The target is a CdiI immunity protein domain-containing protein from Enterobacterales.

Target sequence: MAPQTPNLGTLVRVFFGQDCDLFGESVEEILESYRDIENVMTVQKTVHEAQMFLGLYPDDTQLEFAFINLAEGEFSPTAWGYSTRTFLEKVIQTLRKDHG

Starting minibinder sequence: SPAVRYERMGERFVNNPELQPLLAEAMMLVARLQNSEDPRERERLIRQIKSVMRQMRRVARELRRENRLPPNPADDDQ

The predicted pose of the binder on its target:
């Protein structure tokens, strides 16, 4: 069954959806905006969900299909030069950093 | 950092009567987002924040085209 990833879903469908450049000019800048705008608990849940997503789909083809379903056509990592795997790794890396 | 970028936008817009209300609305929505634990409410709030930011971007571009917005804060236009 589909994993429970409501916070990761909101990130990819809504935050990285249409007009995401309002939040930044790179994946890293957009993620930093997310970390600053959302509360700490939501950010931590998003990291956990991204880690769980990568663990559930170790095969790149399965990961890609699962991500396409999660994103519901609102966002593709290739628009920013990322694979699905490298995008999710960037999410984890960026949102776990303490930034000031 | 993203926080600095957001604050820089605030400093440029706070004294403009067409942008100040939009900035205030965006800041209120961010505060509501940070106090929400409901994923569906958070999605709605993020969409509202984007809508206000889109409007601010349109207004700012119009004002710059009409030479009615102060230069970038990096130019120290205070």
């Amino acid at each position: 069954m589909a994993p429970q990833t409501p916070n990761l879903g909101t990130l990819v469908r809504v935050f990285f959806g249409q007009d995401c450049d309002l939040f930044g000019e790179s994946v890293e800048e957009i993620l930093e905006s997310y970390r600053d705008i959302e509360n700490v608990m939501t950010v931590q849940k998003t990291v956990h969900e991204a880690q769980m997503f990568l663990g559930l789909y170790p095969d790149d083809t399965q990961l890609e299909f699962a991500f396409i379903n999660l994103a519901e056509g609102e966002f593709s990592p290739t628009a920013w030069g990322y694979s699905t795997r490298t995008f999710l790794e960037k999410v984890i890396q960026t949102l776990r950093k303490d930034h000031g | 950092s993203p926080a600095v970028r957001y604050e820089r936008m605030g400093e440029r817009f706070v004294n403009n009567p067409e942008l100040q209300p939009l900035l205030a609305e965006a800041m209120m929505l961010v505060a509501r987002l940070q106090n929400s634990e409901d994923p569906r409410e958070r999605e709605r709030l993020i969409r509202q924040i984007k809508s206000v930011m889109r409007q601010m971007r349109r207004v700012a571009r119009e004002l710059r085209r009409e030479n009615r917005l102060p230069p970038n804060p990096a130019d120290d236009d205070q």

All structures and outcomes described here are computational predictions, and binding has not been measured.

The first mutant carries R54L in binder helix 4, where the arginine forms a salt bridge with target D19. The substitution is computed to be neutral and is not kept. L54 rests against target D19 and L22, while binder V30 and Q34 lose some contact around target I37. Nonpolar packing may offset the missing charge pair.

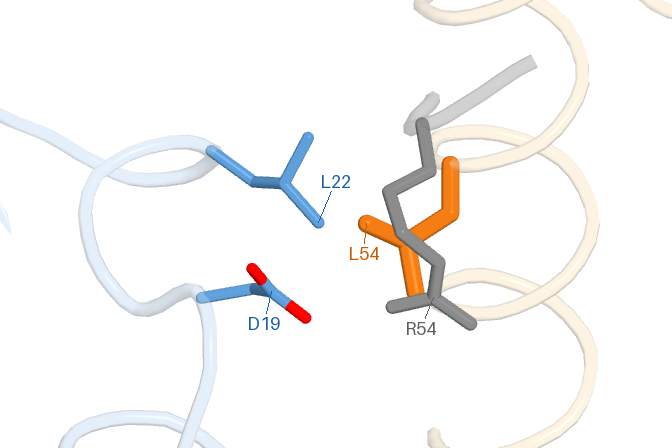
R54L beside target D19 and L22, with the old side chain in gray, the new one in orange and target residues in blue. Only one of the repeated predictions is pictured each time, with dashes for its possible hydrogen bonds; a bond that most other predictions lack is treated as absent in the text.

R47L, in the same helix, replaces an arginine lying against target V14. The computed effect is negligible, so the parent sequence stands. Leucine also reaches V14, which suggests that this contact uses the hydrocarbon part of the arginine.

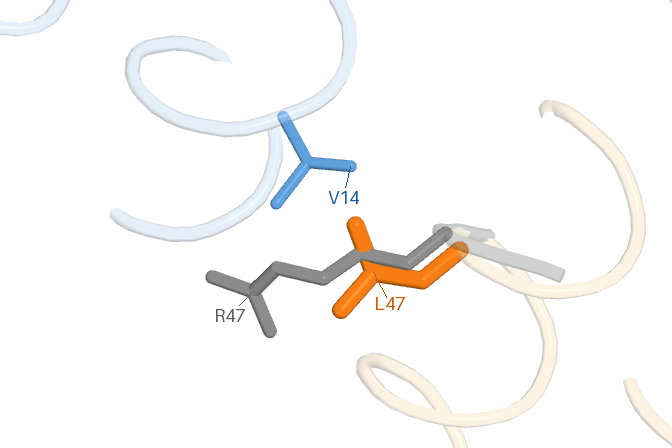
R47L beside target V14.

R42L and I46N together alter helix 4, where R42 hydrogen-bonds to target N7 and pairs with E38, and I46 contacts target V14 and F15. This mutant is computed to be strongly unfavorable and is dropped. It cannot be placed reliably on the target. A polar amide facing V14 and F15 is a plausible cause, although the substitutions are not tested separately.

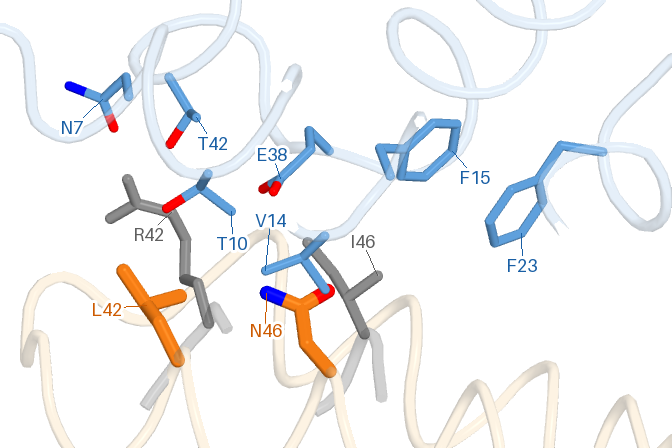
R42L and I46N laid onto the parent pose, near target N7, V14, F15 and E38.

M53I changes a helix 4 methionine that lies across target L22 and F23. It is computed to be unfavorable, and methionine stays. I53 touches only L22; binder I46 picks up F23, and binder V30 loses target I37. The shorter, branched side chain probably cannot span the patch as flexible methionine does.

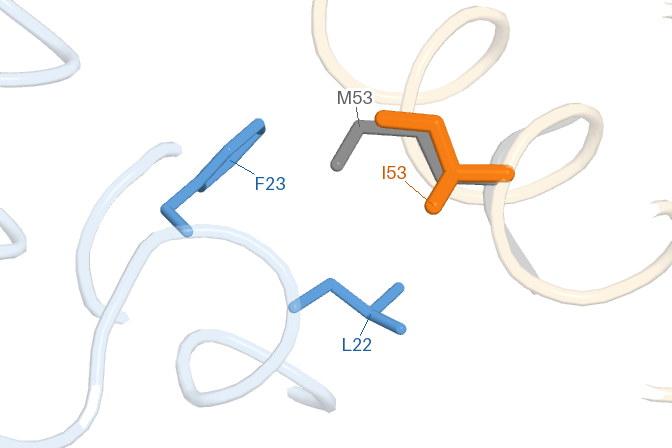
M53I beside target L22 and F23.

One turn along, R57Y replaces an arginine that pairs with target D21 and leans on L22. The computed result is unfavorable, leaving the parent sequence in place. Tyrosine keeps the L22 contact but forfeits the salt bridge, and new packing between binder I46 and target F23 apparently does not compensate.

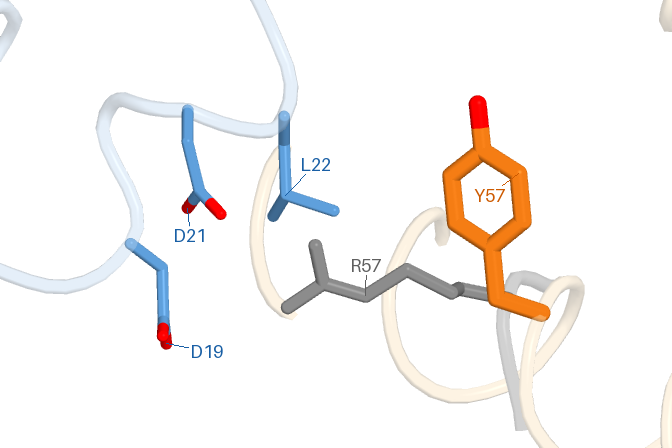
R57Y near target D19, D21 and L22.

In helix 1, R5E reverses the charge of a residue that only grazes target D21 through G24. The reversal is computed to be unfavorable and is discarded. E5 has no persistent target contact, so any explanation is indirect; repulsion from the acidic surface around D21 is one possibility.

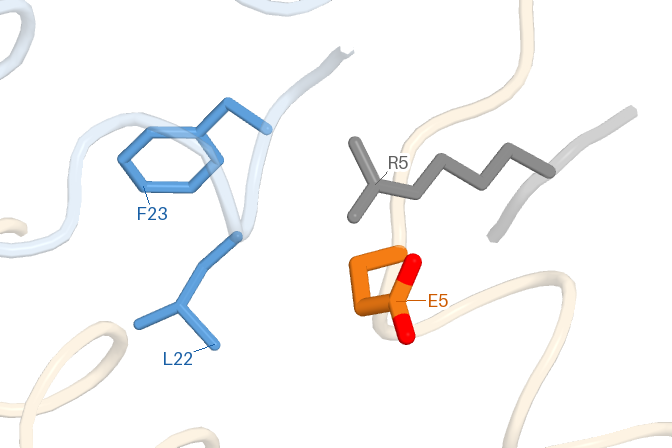
R5E near target L22 and F23, with the parent laid onto the new pose.

P2N replaces a proline at the start of helix 1 that has no stable target contact. Computed to be neutral, it is not retained. The asparagine brushes target D36 and H99, and binder R42 loses its salt bridge to target E38; neither change appears to matter much.

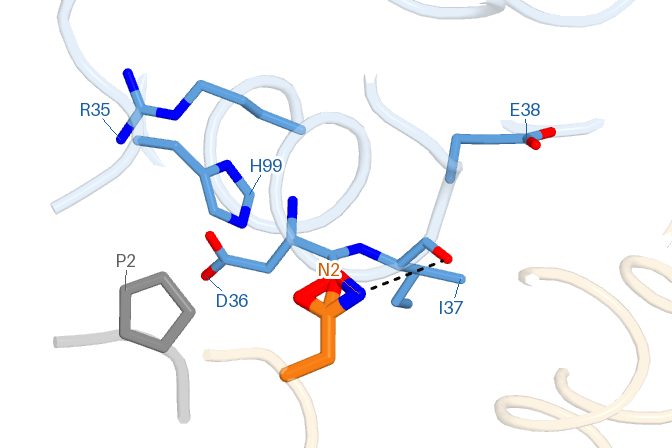
P2N near target D36 and H99, with the parent laid onto the new pose.

P73D alters a binder loop residue that likewise lacks a regular partner on the target. The prediction is essentially unchanged, and proline remains. Aspartate finds no partner either, consistent with a position outside the interface.

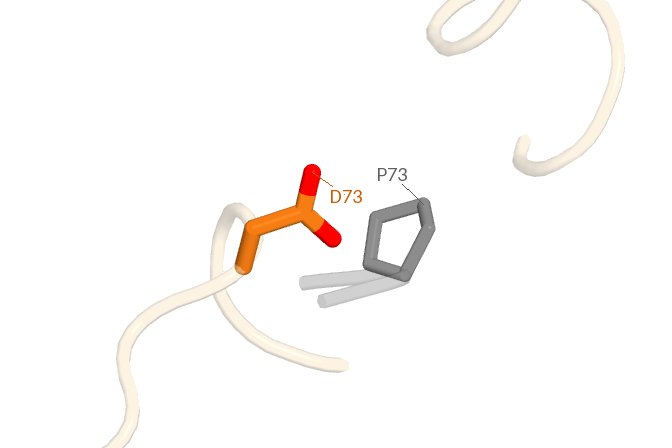
P73D with the parent laid onto the new pose and no target residue close enough to draw.

R8L replaces a helix 1 arginine that makes no sustained contact with the target. This mutant is computed to be favorable and becomes the parent sequence. L8 only skims target I37. A nonpolar side chain may suit that neighborhood, but so light a contact does not fully explain the gain.

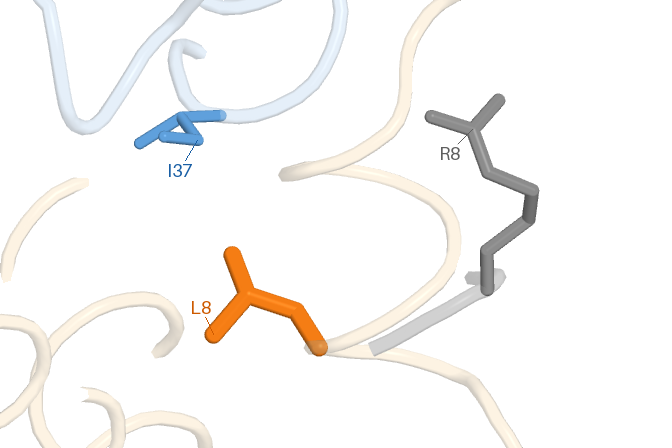
R8L near target I37, with the parent laid onto the new pose.

The adjacent substitution E7R reverses the charge of a glutamate with no lasting target contact. Its computed effect is favorable, and it is carried forward. R7 forms salt bridges with target E32 and D36 and lies against S33, while binder A3 also meets D36. Charge complementarity with this acidic helix likely outweighs the proximity of target R35.

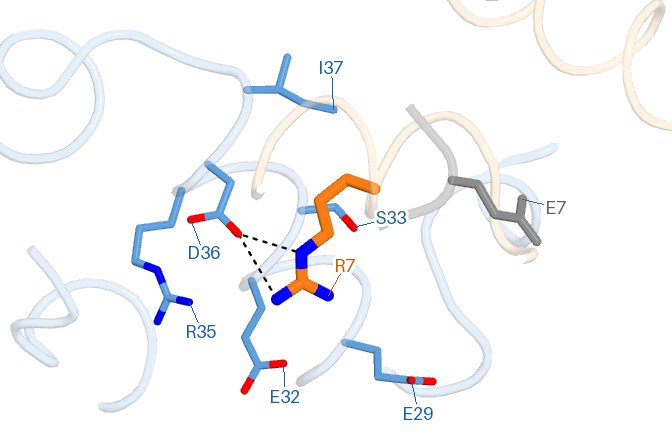
E7R near target E32, S33, R35 and D36, with the parent laid onto the new pose.

R5F is next combined with I46A. In the parent sequence, R5 has no consistent target contact, and I46 sits against target V14 and F15. The pair is computed to be favorable, and both are adopted. A46 preserves those contacts, while F5 gains no stable partner. Binder V4 now meets target S33 and D36 as binder A3 loses D36, and binder R7 hydrogen-bonds to S33 and is no longer near target R35. Helix 1 may thus sit better, but neither substitution can be credited alone.

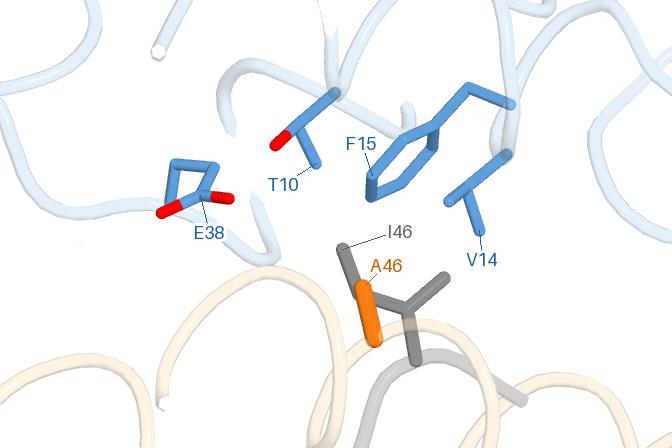
I46A near target T10, V14, F15 and E38.

E43Q removes the charge from a helix 4 residue that hydrogen-bonds to target T10, touches V14 and forms a salt bridge with R13. The outcome is computed to be neutral, so glutamate stays. Glutamine maintains the T10 and V14 contacts and hydrogen-bonds to R13, apparently an adequate replacement for the charge pair.

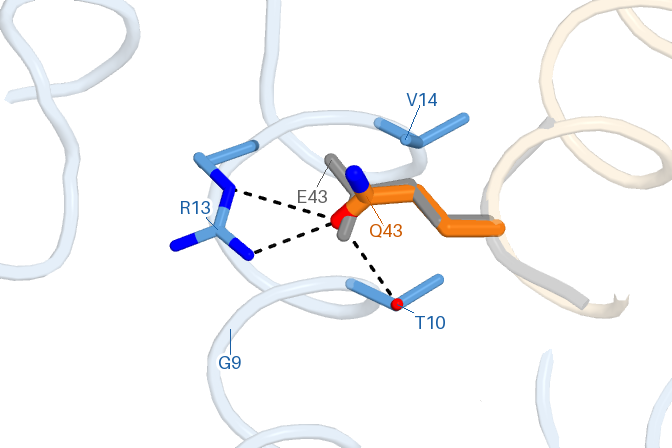
E43Q beside target T10, R13 and V14.

K50L replaces a helix 4 lysine that hydrogen-bonds to the backbone of target V14 and Q18 and lies along L22 and F23. The prediction hardly moves, and lysine is retained. Leucine loses the hydrogen bonds but preserves the packing, while binder R42 pairs with target E38 and binder R54 reaches L22. Nonpolar bulk may be much of what position 50 supplies.

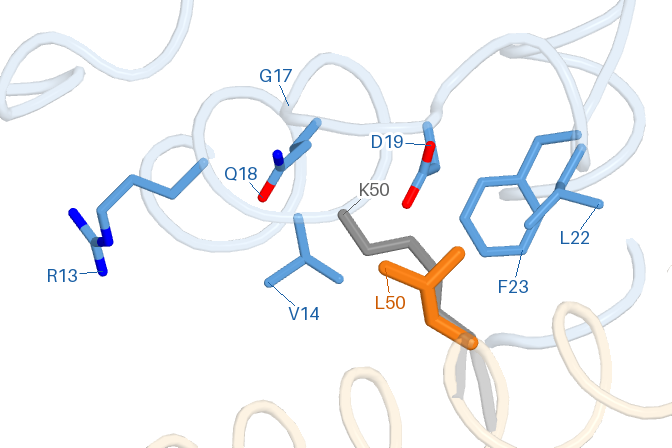
K50L near target V14, Q18, L22 and F23.

Another mutant combines L33E in helix 3 with R47W in helix 4. L33 contacts target I37 and E38, while R47 touches target V14 near the like-charged R13. The computed effect is strongly unfavorable, and neither is kept. No dependable binding arrangement emerges. Because position 47 earlier tolerates leucine, a carboxylate facing nonpolar I37 and acidic E38 is suspect, though the bulk of tryptophan could also contribute.

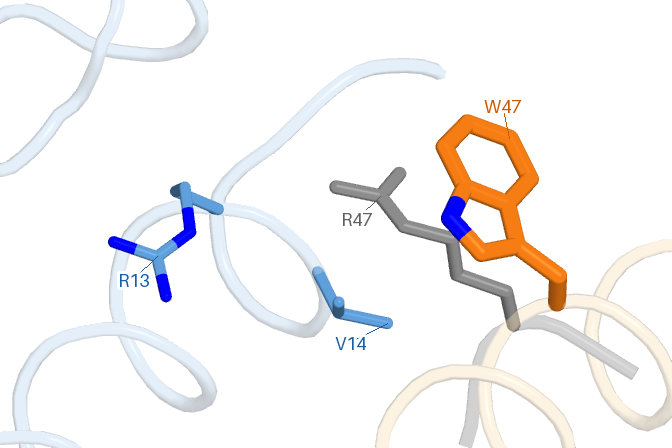
R47W laid onto the parent pose, near target R13 and V14.

A46I with K50A restores isoleucine against target V14 and F15 and truncates the lysine that reaches the target backbone, L22 and F23. The combination is computed to be strongly unfavorable and is set aside. I46 retains V14 and F15, whereas A50 touches target D19 and F23 but loses L22 and the hydrogen bonds. Binder helix 3 also loses contacts with target D36 and I37. Given the tolerance for leucine, lost bulk at position 50 is a likely factor, but a cost from A46I cannot be excluded.

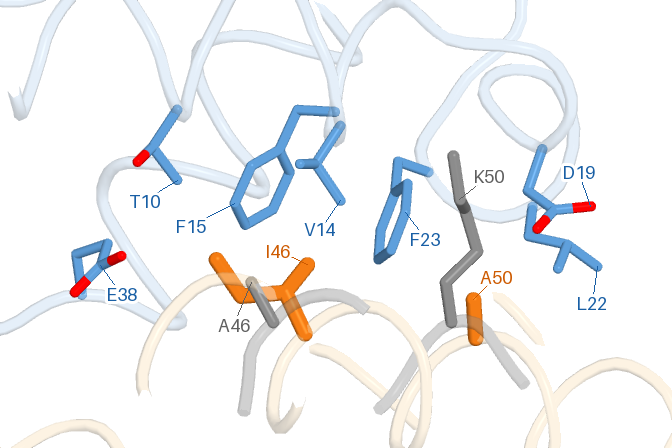
A46I and K50A near target V14, F15, D19, L22 and F23.

P39F replaces a helix 4 proline resting on target P6. It is computed to be neutral and is not carried forward. Phenylalanine reaches target P3 as well as P6, binder I49 meets target I37, and binder R42 pairs with target E38. The added packing around P3 may be too peripheral to help.

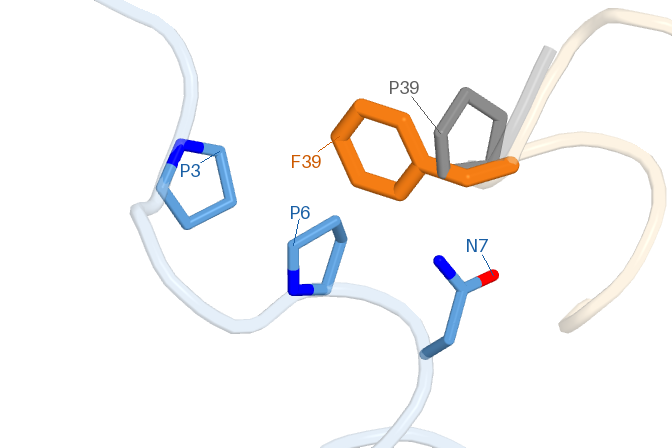
P39F near target P3, P6 and N7.

R42M replaces the arginine that hydrogen-bonds to target N7. With no appreciable computed effect, the parent sequence is unchanged. Methionine instead lies against target T42, perhaps offsetting the lost bond. Helix 3 sheds the same contacts as with A46I and K50A, so those losses alone are unlikely to explain that mutant's result.

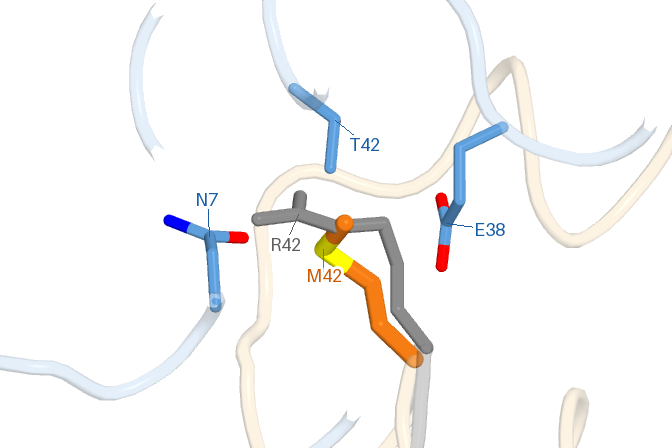
R42M near target N7, E38 and T42.

The best design carries R5F, E7R, R8L and I46A. It is computed to be far more favorable than the start and has a confidently modelled interface, in which binder L8 rests on target F23.

Final sequence: SPAVFYRLMGERFVNNPELQPLLAEAMMLVARLQNSEDPRERERLARQIKSVMRQMRRVARELRRENRLPPNPADDDQ

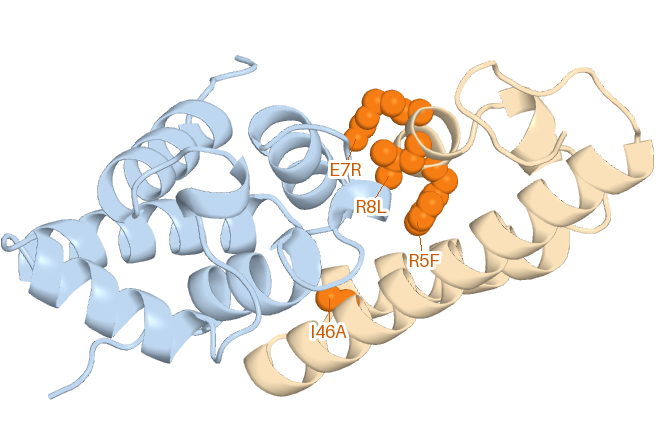
The final complex, with the target in pale blue, the binder in pale orange and side chains that differ from the start as orange spheres.

The predictions favor a binder whose helix 4 covers target V14, F15, L22 and F23, using a nonpolar residue at 46 (alanine suffices), lysine or leucine at 50, and methionine at 53. On helix 3, V30 and L33 cover target I37, and Q34 hydrogen-bonds to the target backbone there. Arginines at binder positions 7 and 57 complement target D36 and D21, and leucine is preferred to arginine at 8. Binder position 43 accepts glutamate or glutamine opposite target T10 and R13, while 39, 42, 47 and 54 each tolerate a nonpolar replacement without gain.

The predictions disfavor glutamate at binder position 5, isoleucine at 53 and tyrosine at 57. Glutamate at 33, asparagine at 46 and alanine at 50 also look best avoided, although that evidence comes only from paired substitutions.